Scientist: A binder for this site on ribosome-binding factor A, from Leptospira borgpetersenii serovar Hardjo-bovis, has to cover greasy helix surfaces while satisfying the polar groups of a neighbouring strand and loops.

The target sequence is: MNPIRRRKIEAEAVRTVAMMILSGKVKDPRVHMVSVHRAEISEDGKNMKVFVTAICTDKKKLKVLSGLNSAAGLFQTTLSGKLGLRITPRMQFLWDEEYIQSLDESLRLTRKPTSAD

The starting minibinder, 85 residues long, is: SREEEIERTKKKRREALKENAELLREKAEATAILLRLEKPIDSLTGEEREEFSENYLRLFRVQQRIFKVVKIIPRAQERLRELRA

How are its variants judged?

Colleague: Structures and outcomes alike come from a computer model, with nothing measured at the bench. Each variant is built on the incumbent, the best design so far, and compared with it. Edits are always in the binder, which meets the target through two helices and the loop between them.

Scientist: What does L24Y do in the first helix?

Colleague: Predicted affinity falls. L24 rests against target S106, L107 and T110. Tyrosine keeps L107 and hydrogen-bonds to the target's L103 backbone, but leaves S106 and T110, while binder N20 loses its bond to the target's S106 backbone. The larger ring may unsettle its neighbours, and leucine stays.

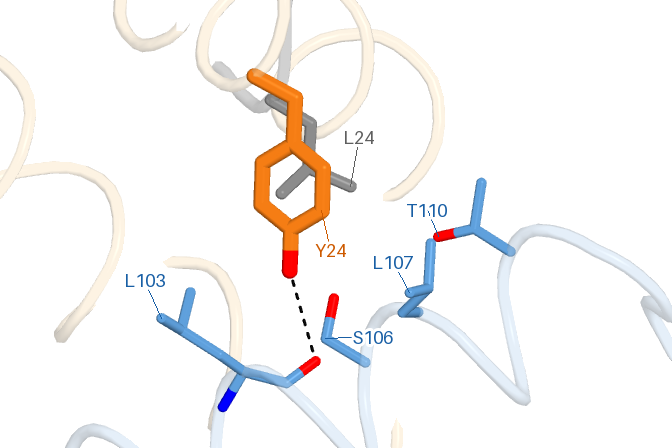
L24Y is shown with the old side chain in gray, the new one in orange, and target L103, S106, L107 and T110 in blue. Here and below, any dashes link polar atoms that lie close in one sampled model; a bond that most other predictions lack is treated as absent in the text.

Scientist: And Y56M+Q63V, in the second helix?

Colleague: Computed binding goes down sharply, with no reliable placement of the binder. In the incumbent, Y56 lies against target A18, I21, L22 and I55 and hydrogen-bonds to the V34 backbone, while Q63 bonds to target S35 and Y99. Neither new side chain can donate such bonds, though either edit could be responsible.

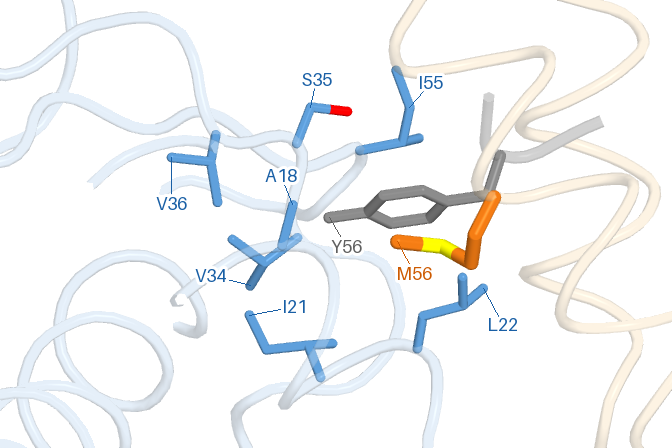
Y56M is shown among target A18, I21, L22, V34 and I55.

Scientist: What about F52M+Y56R, in the same helix?

Colleague: Predicted affinity is far lower, and the complex is again uncertain. F52 normally covers target L22, H32 and M33, beside the patch held by binder Y56. Removing both rings and bringing a charge to a largely nonpolar surface plausibly spoils the fit.

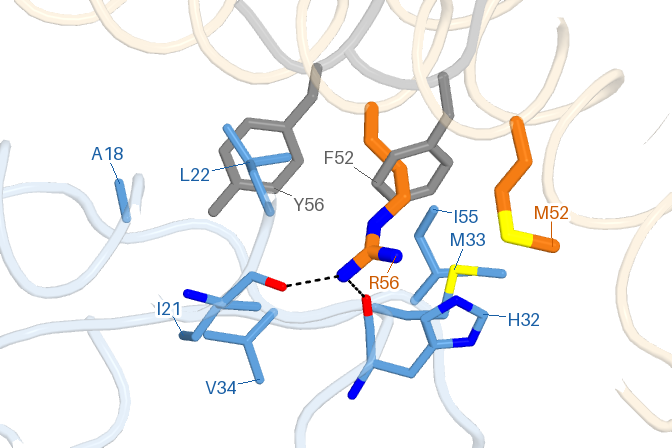
F52M+Y56R appears with target A18, L22, H32, M33, V34 and I55.

Scientist: How does L34I+V70I fare, with an edit in each helix?

Colleague: Computed binding is about level. Binder position 34 trades target I55 for M33, and position 70 keeps target S102 and S106 but lets go of E105. These conservative swaps seem tolerated together, and the start remains the incumbent.

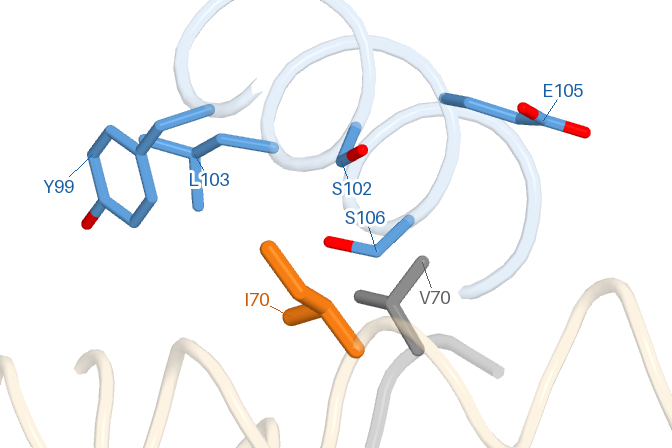
V70I is drawn beside target S102, E105 and S106.

Scientist: And L34I+Q64L?

Colleague: Predicted affinity is lower. I34 touches target M33 as well as I55. In the second helix, Q64 hydrogen-bonds to the target's H37 backbone, whereas leucine only grazes that residue. Since L34I is tolerated in the previous pairing, the lost bond is the likelier cause, although Q64L is not isolated.

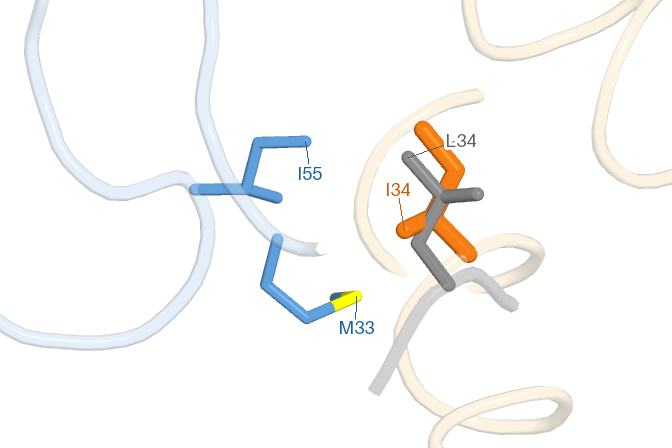
L34I is shown next to target M33 and I55.

Scientist: What happens with R49L, in the second helix?

Colleague: Predicted affinity falls steeply, and no dependable bound arrangement emerges. R49 only brushes target S23, so its contacts don't explain a loss this large.

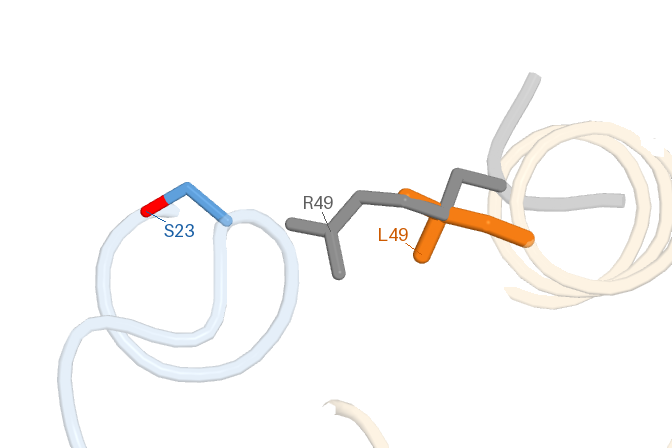
R49L is pictured with target S23.

Scientist: What of K27M+E38I, in the first helix and the loop?

Colleague: Computed binding goes down. Position 27 still meets target L103, and position 38 still meets target M33, so the contacts offer no clear reason. Perhaps these positions see enough water to prefer polar side chains.

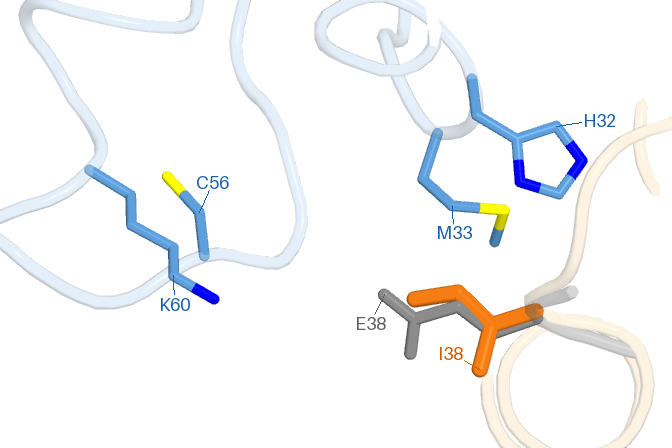
E38I appears near target H32, M33, C56 and K60.

Scientist: How about L34W+Y56A?

Colleague: Predicted affinity is much lower, and the binder's position cannot be trusted. Both original residues lean on target I55. Alanine removes the ring and the hydroxyl that bonds to target V34, while tryptophan may crowd the same region; their effects can't be separated.

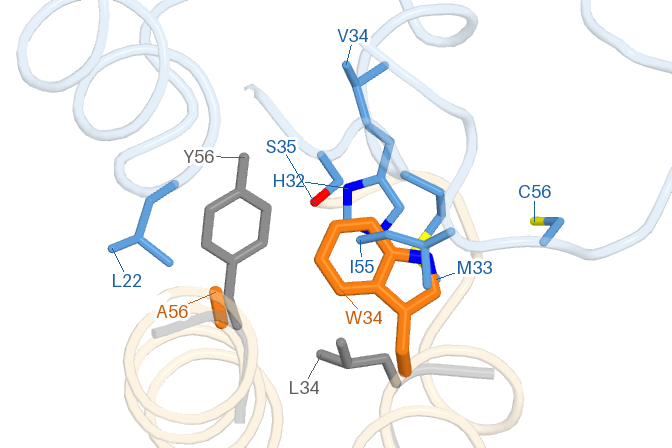
L34W+Y56A is laid onto the earlier design's pose, with target L22, M33, V34 and I55.

Scientist: What does P74L do, late in the second helix?

Colleague: Predicted affinity rises. Proline has no consistent partner, whereas leucine lies against target E105, presumably along its carbon stem. Replacing proline also restores a backbone NH, which may steady the helix. Although binder I41 loses touch with target G24, this variant becomes the incumbent.

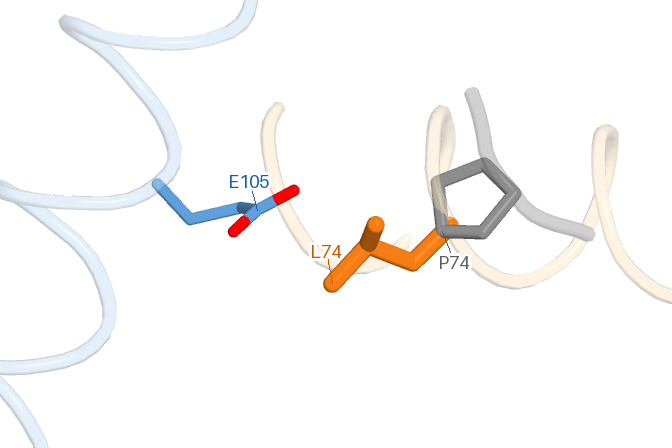
P74L is drawn with target E105.

Scientist: And E38N+L57W, in the loop and second helix?

Colleague: Computed binding goes up, and both edits carry forward. In the incumbent, E38 only skims target H32 and M33; asparagine hydrogen-bonds to the former and rests on the latter. L57 reaches just target L22, while tryptophan spreads across A18, M19 and L22. The new bond, the broader hydrophobic cover or both could account for the gain.

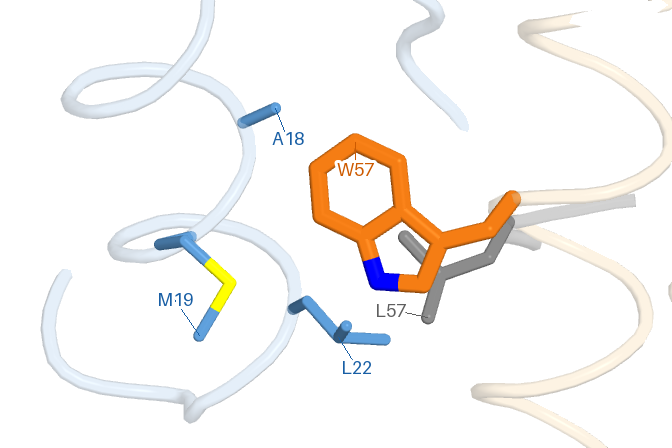
L57W is shown against target A18, M19 and L22.

Scientist: What comes of F52V+F67P, both in the second helix?

Colleague: Predicted affinity is higher, making this the incumbent. F52 covers target L22 and M33, but valine scarcely reaches L22. Proline keeps F67's contacts with target Y99 and S102 and drops E98. Elsewhere, binder I66 gains target L103 and binder Q77 gains target T114, while binder L17 and S53 lose contacts. Smaller side chains or a bend at proline might let the helix settle differently, but the contacts alone don't explain the gain.

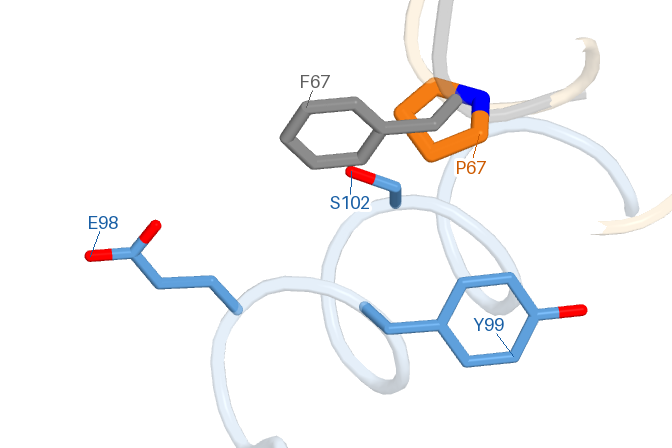
F67P appears with target E98, Y99 and S102.

Scientist: What about W57F?

Colleague: Predicted affinity is essentially unchanged. Phenylalanine keeps target M19 and L22 but gives up A18, suggesting that a smaller aromatic ring covers enough of this patch. The incumbent keeps tryptophan.

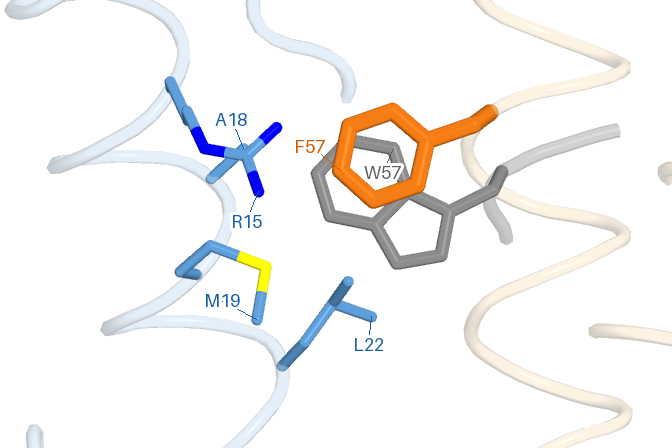
W57F is pictured beside target R15, A18, M19 and L22.

Scientist: How does R13T+F60P do, in the first and second helices?

Colleague: Computed binding goes down a long way, and the binder shifts on the target. R13's hydrogen bond to target T114 gives way to threonine touching target T110. F60 sits on target V14, whereas proline finds no lasting partner. Binder L34 also leaves target M33, and binder Q77 leaves target T114. Proline may distort the helix here, but the missing arginine could matter too.

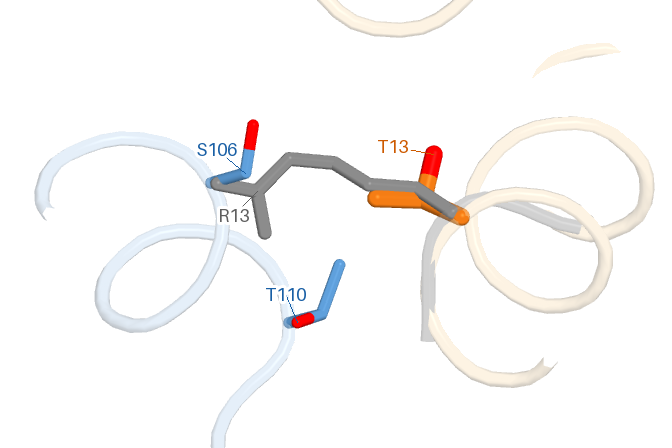
R13T is shown with target S106 and T110, the old binder laid onto the new pose.

Scientist: And L59F+Q77F, along the second helix?

Colleague: Computed binding holds roughly steady, so neither edit is kept. F59 adds target S35 to leucine's contact with I55, and position 77 still touches target T114. However, binder Q63 loses its bond to target S35 and binder I66 leaves target L103, so gains and losses may cancel.

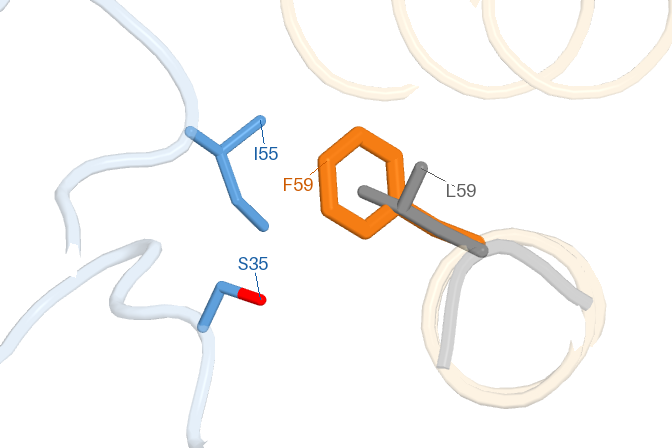
L59F is drawn next to target S35 and I55.

Scientist: What happens with L34Y+Y56W?

Colleague: Predicted affinity stays about the same, and the incumbent stands. Y34 retains target M33 and I55. W56 keeps target A18 and L22, exchanges I55 for S35 and V36, and still bonds to the V34 backbone. Its ring NH can presumably stand in for tyrosine's hydroxyl. The binder's loop gains some packing, but N38 loses its bond to target H32.

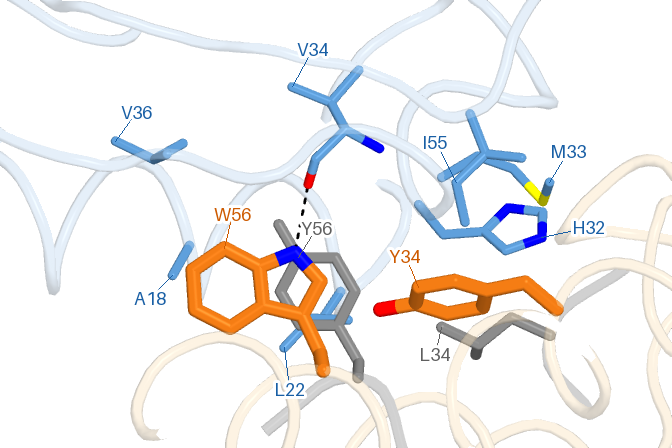
L34Y+Y56W appears among target A18, L22, M33, V34, V36 and I55.

Scientist: What of N20Y+Q77V, with an edit in each helix?

Colleague: Predicted affinity falls heavily, leaving no credible model of the complex. N20 hydrogen-bonds to both the backbone and side chain of target S106, and Q77 rests on target T114. A bulky tyrosine probably cannot reproduce asparagine's close polar fit, though valine may contribute.

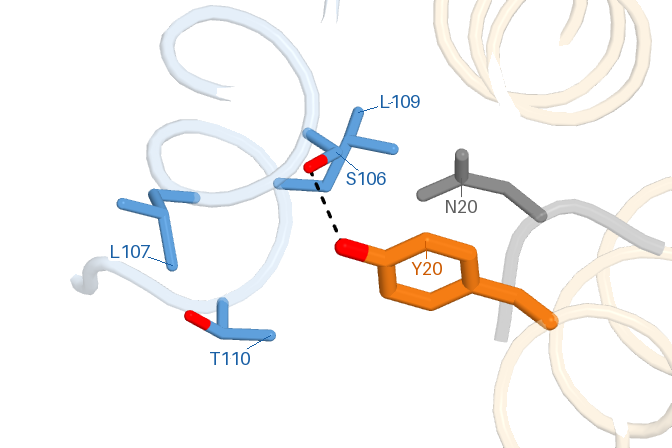
N20Y is shown with target S106, L107, L109 and T110.

Scientist: And Q77I on its own?

Colleague: Computed binding hardly moves, so glutamine stays. Isoleucine leaves target T114 and only grazes L109. That contact with T114 therefore looks dispensable, which points toward N20Y in the previous variant without proving it.

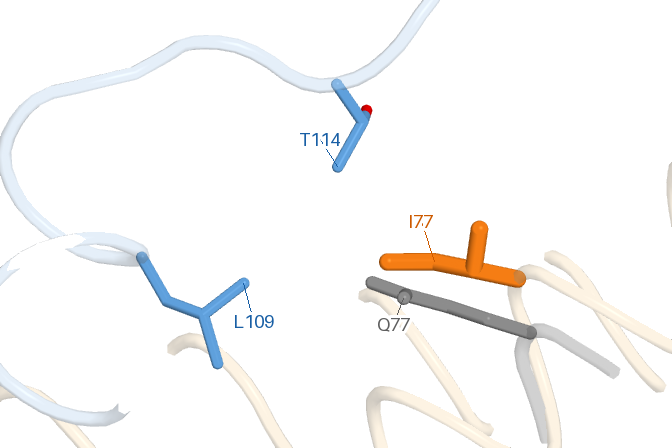
Q77I is pictured near target L109 and T114.

Scientist: Which design is best overall?

Colleague: The incumbent carrying E38N+F52V+L57W+F67P+P74L. Its predicted affinity is far higher than the start's, and its interface is modelled with confidence.

Its sequence is: SREEEIERTKKKRREALKENAELLREKAEATAILLRLNKPIDSLTGEEREEVSENYWRLFRVQQRIPKVVKIILRAQERLRELRA

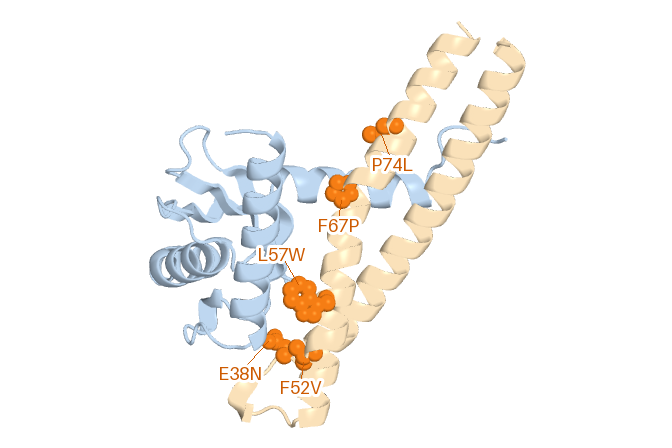
The whole final complex is shown with the target in pale blue, the binder in pale orange and side chains that differ from the start as orange spheres.

Scientist: So what does this target want from a binder?

Colleague: The predictions favor aromatic cover over target A18, M19 and L22. Binder position 57 accepts tryptophan or phenylalanine, and position 56 appears to need a ring that can also donate a hydrogen bond to the target's V34 backbone, as tyrosine and tryptophan do. Leucine is preferred to tyrosine at binder position 24 and to proline at 74, both facing the target's helix around S106.

They also favor amide side chains at the polar spots: binder N20 against target S106, N38 against target H32, Q63 against target S35 and Y99, and Q64 against the target's H37 backbone. These preferences, like that at 56, are inferred from paired edits. Binder positions 34, 59, 70 and 77 seem more forgiving, and the rings at 52 and 67 can go together.

The predictions argue against putting methionine, arginine or alanine at 56, trading those amides for greasy or bulky groups, or replacing R49 with leucine. Proline depends on context: it accompanies a computed gain at 67, but a large loss when it replaces F60 alongside R13T, so F60 and R13 are safest kept.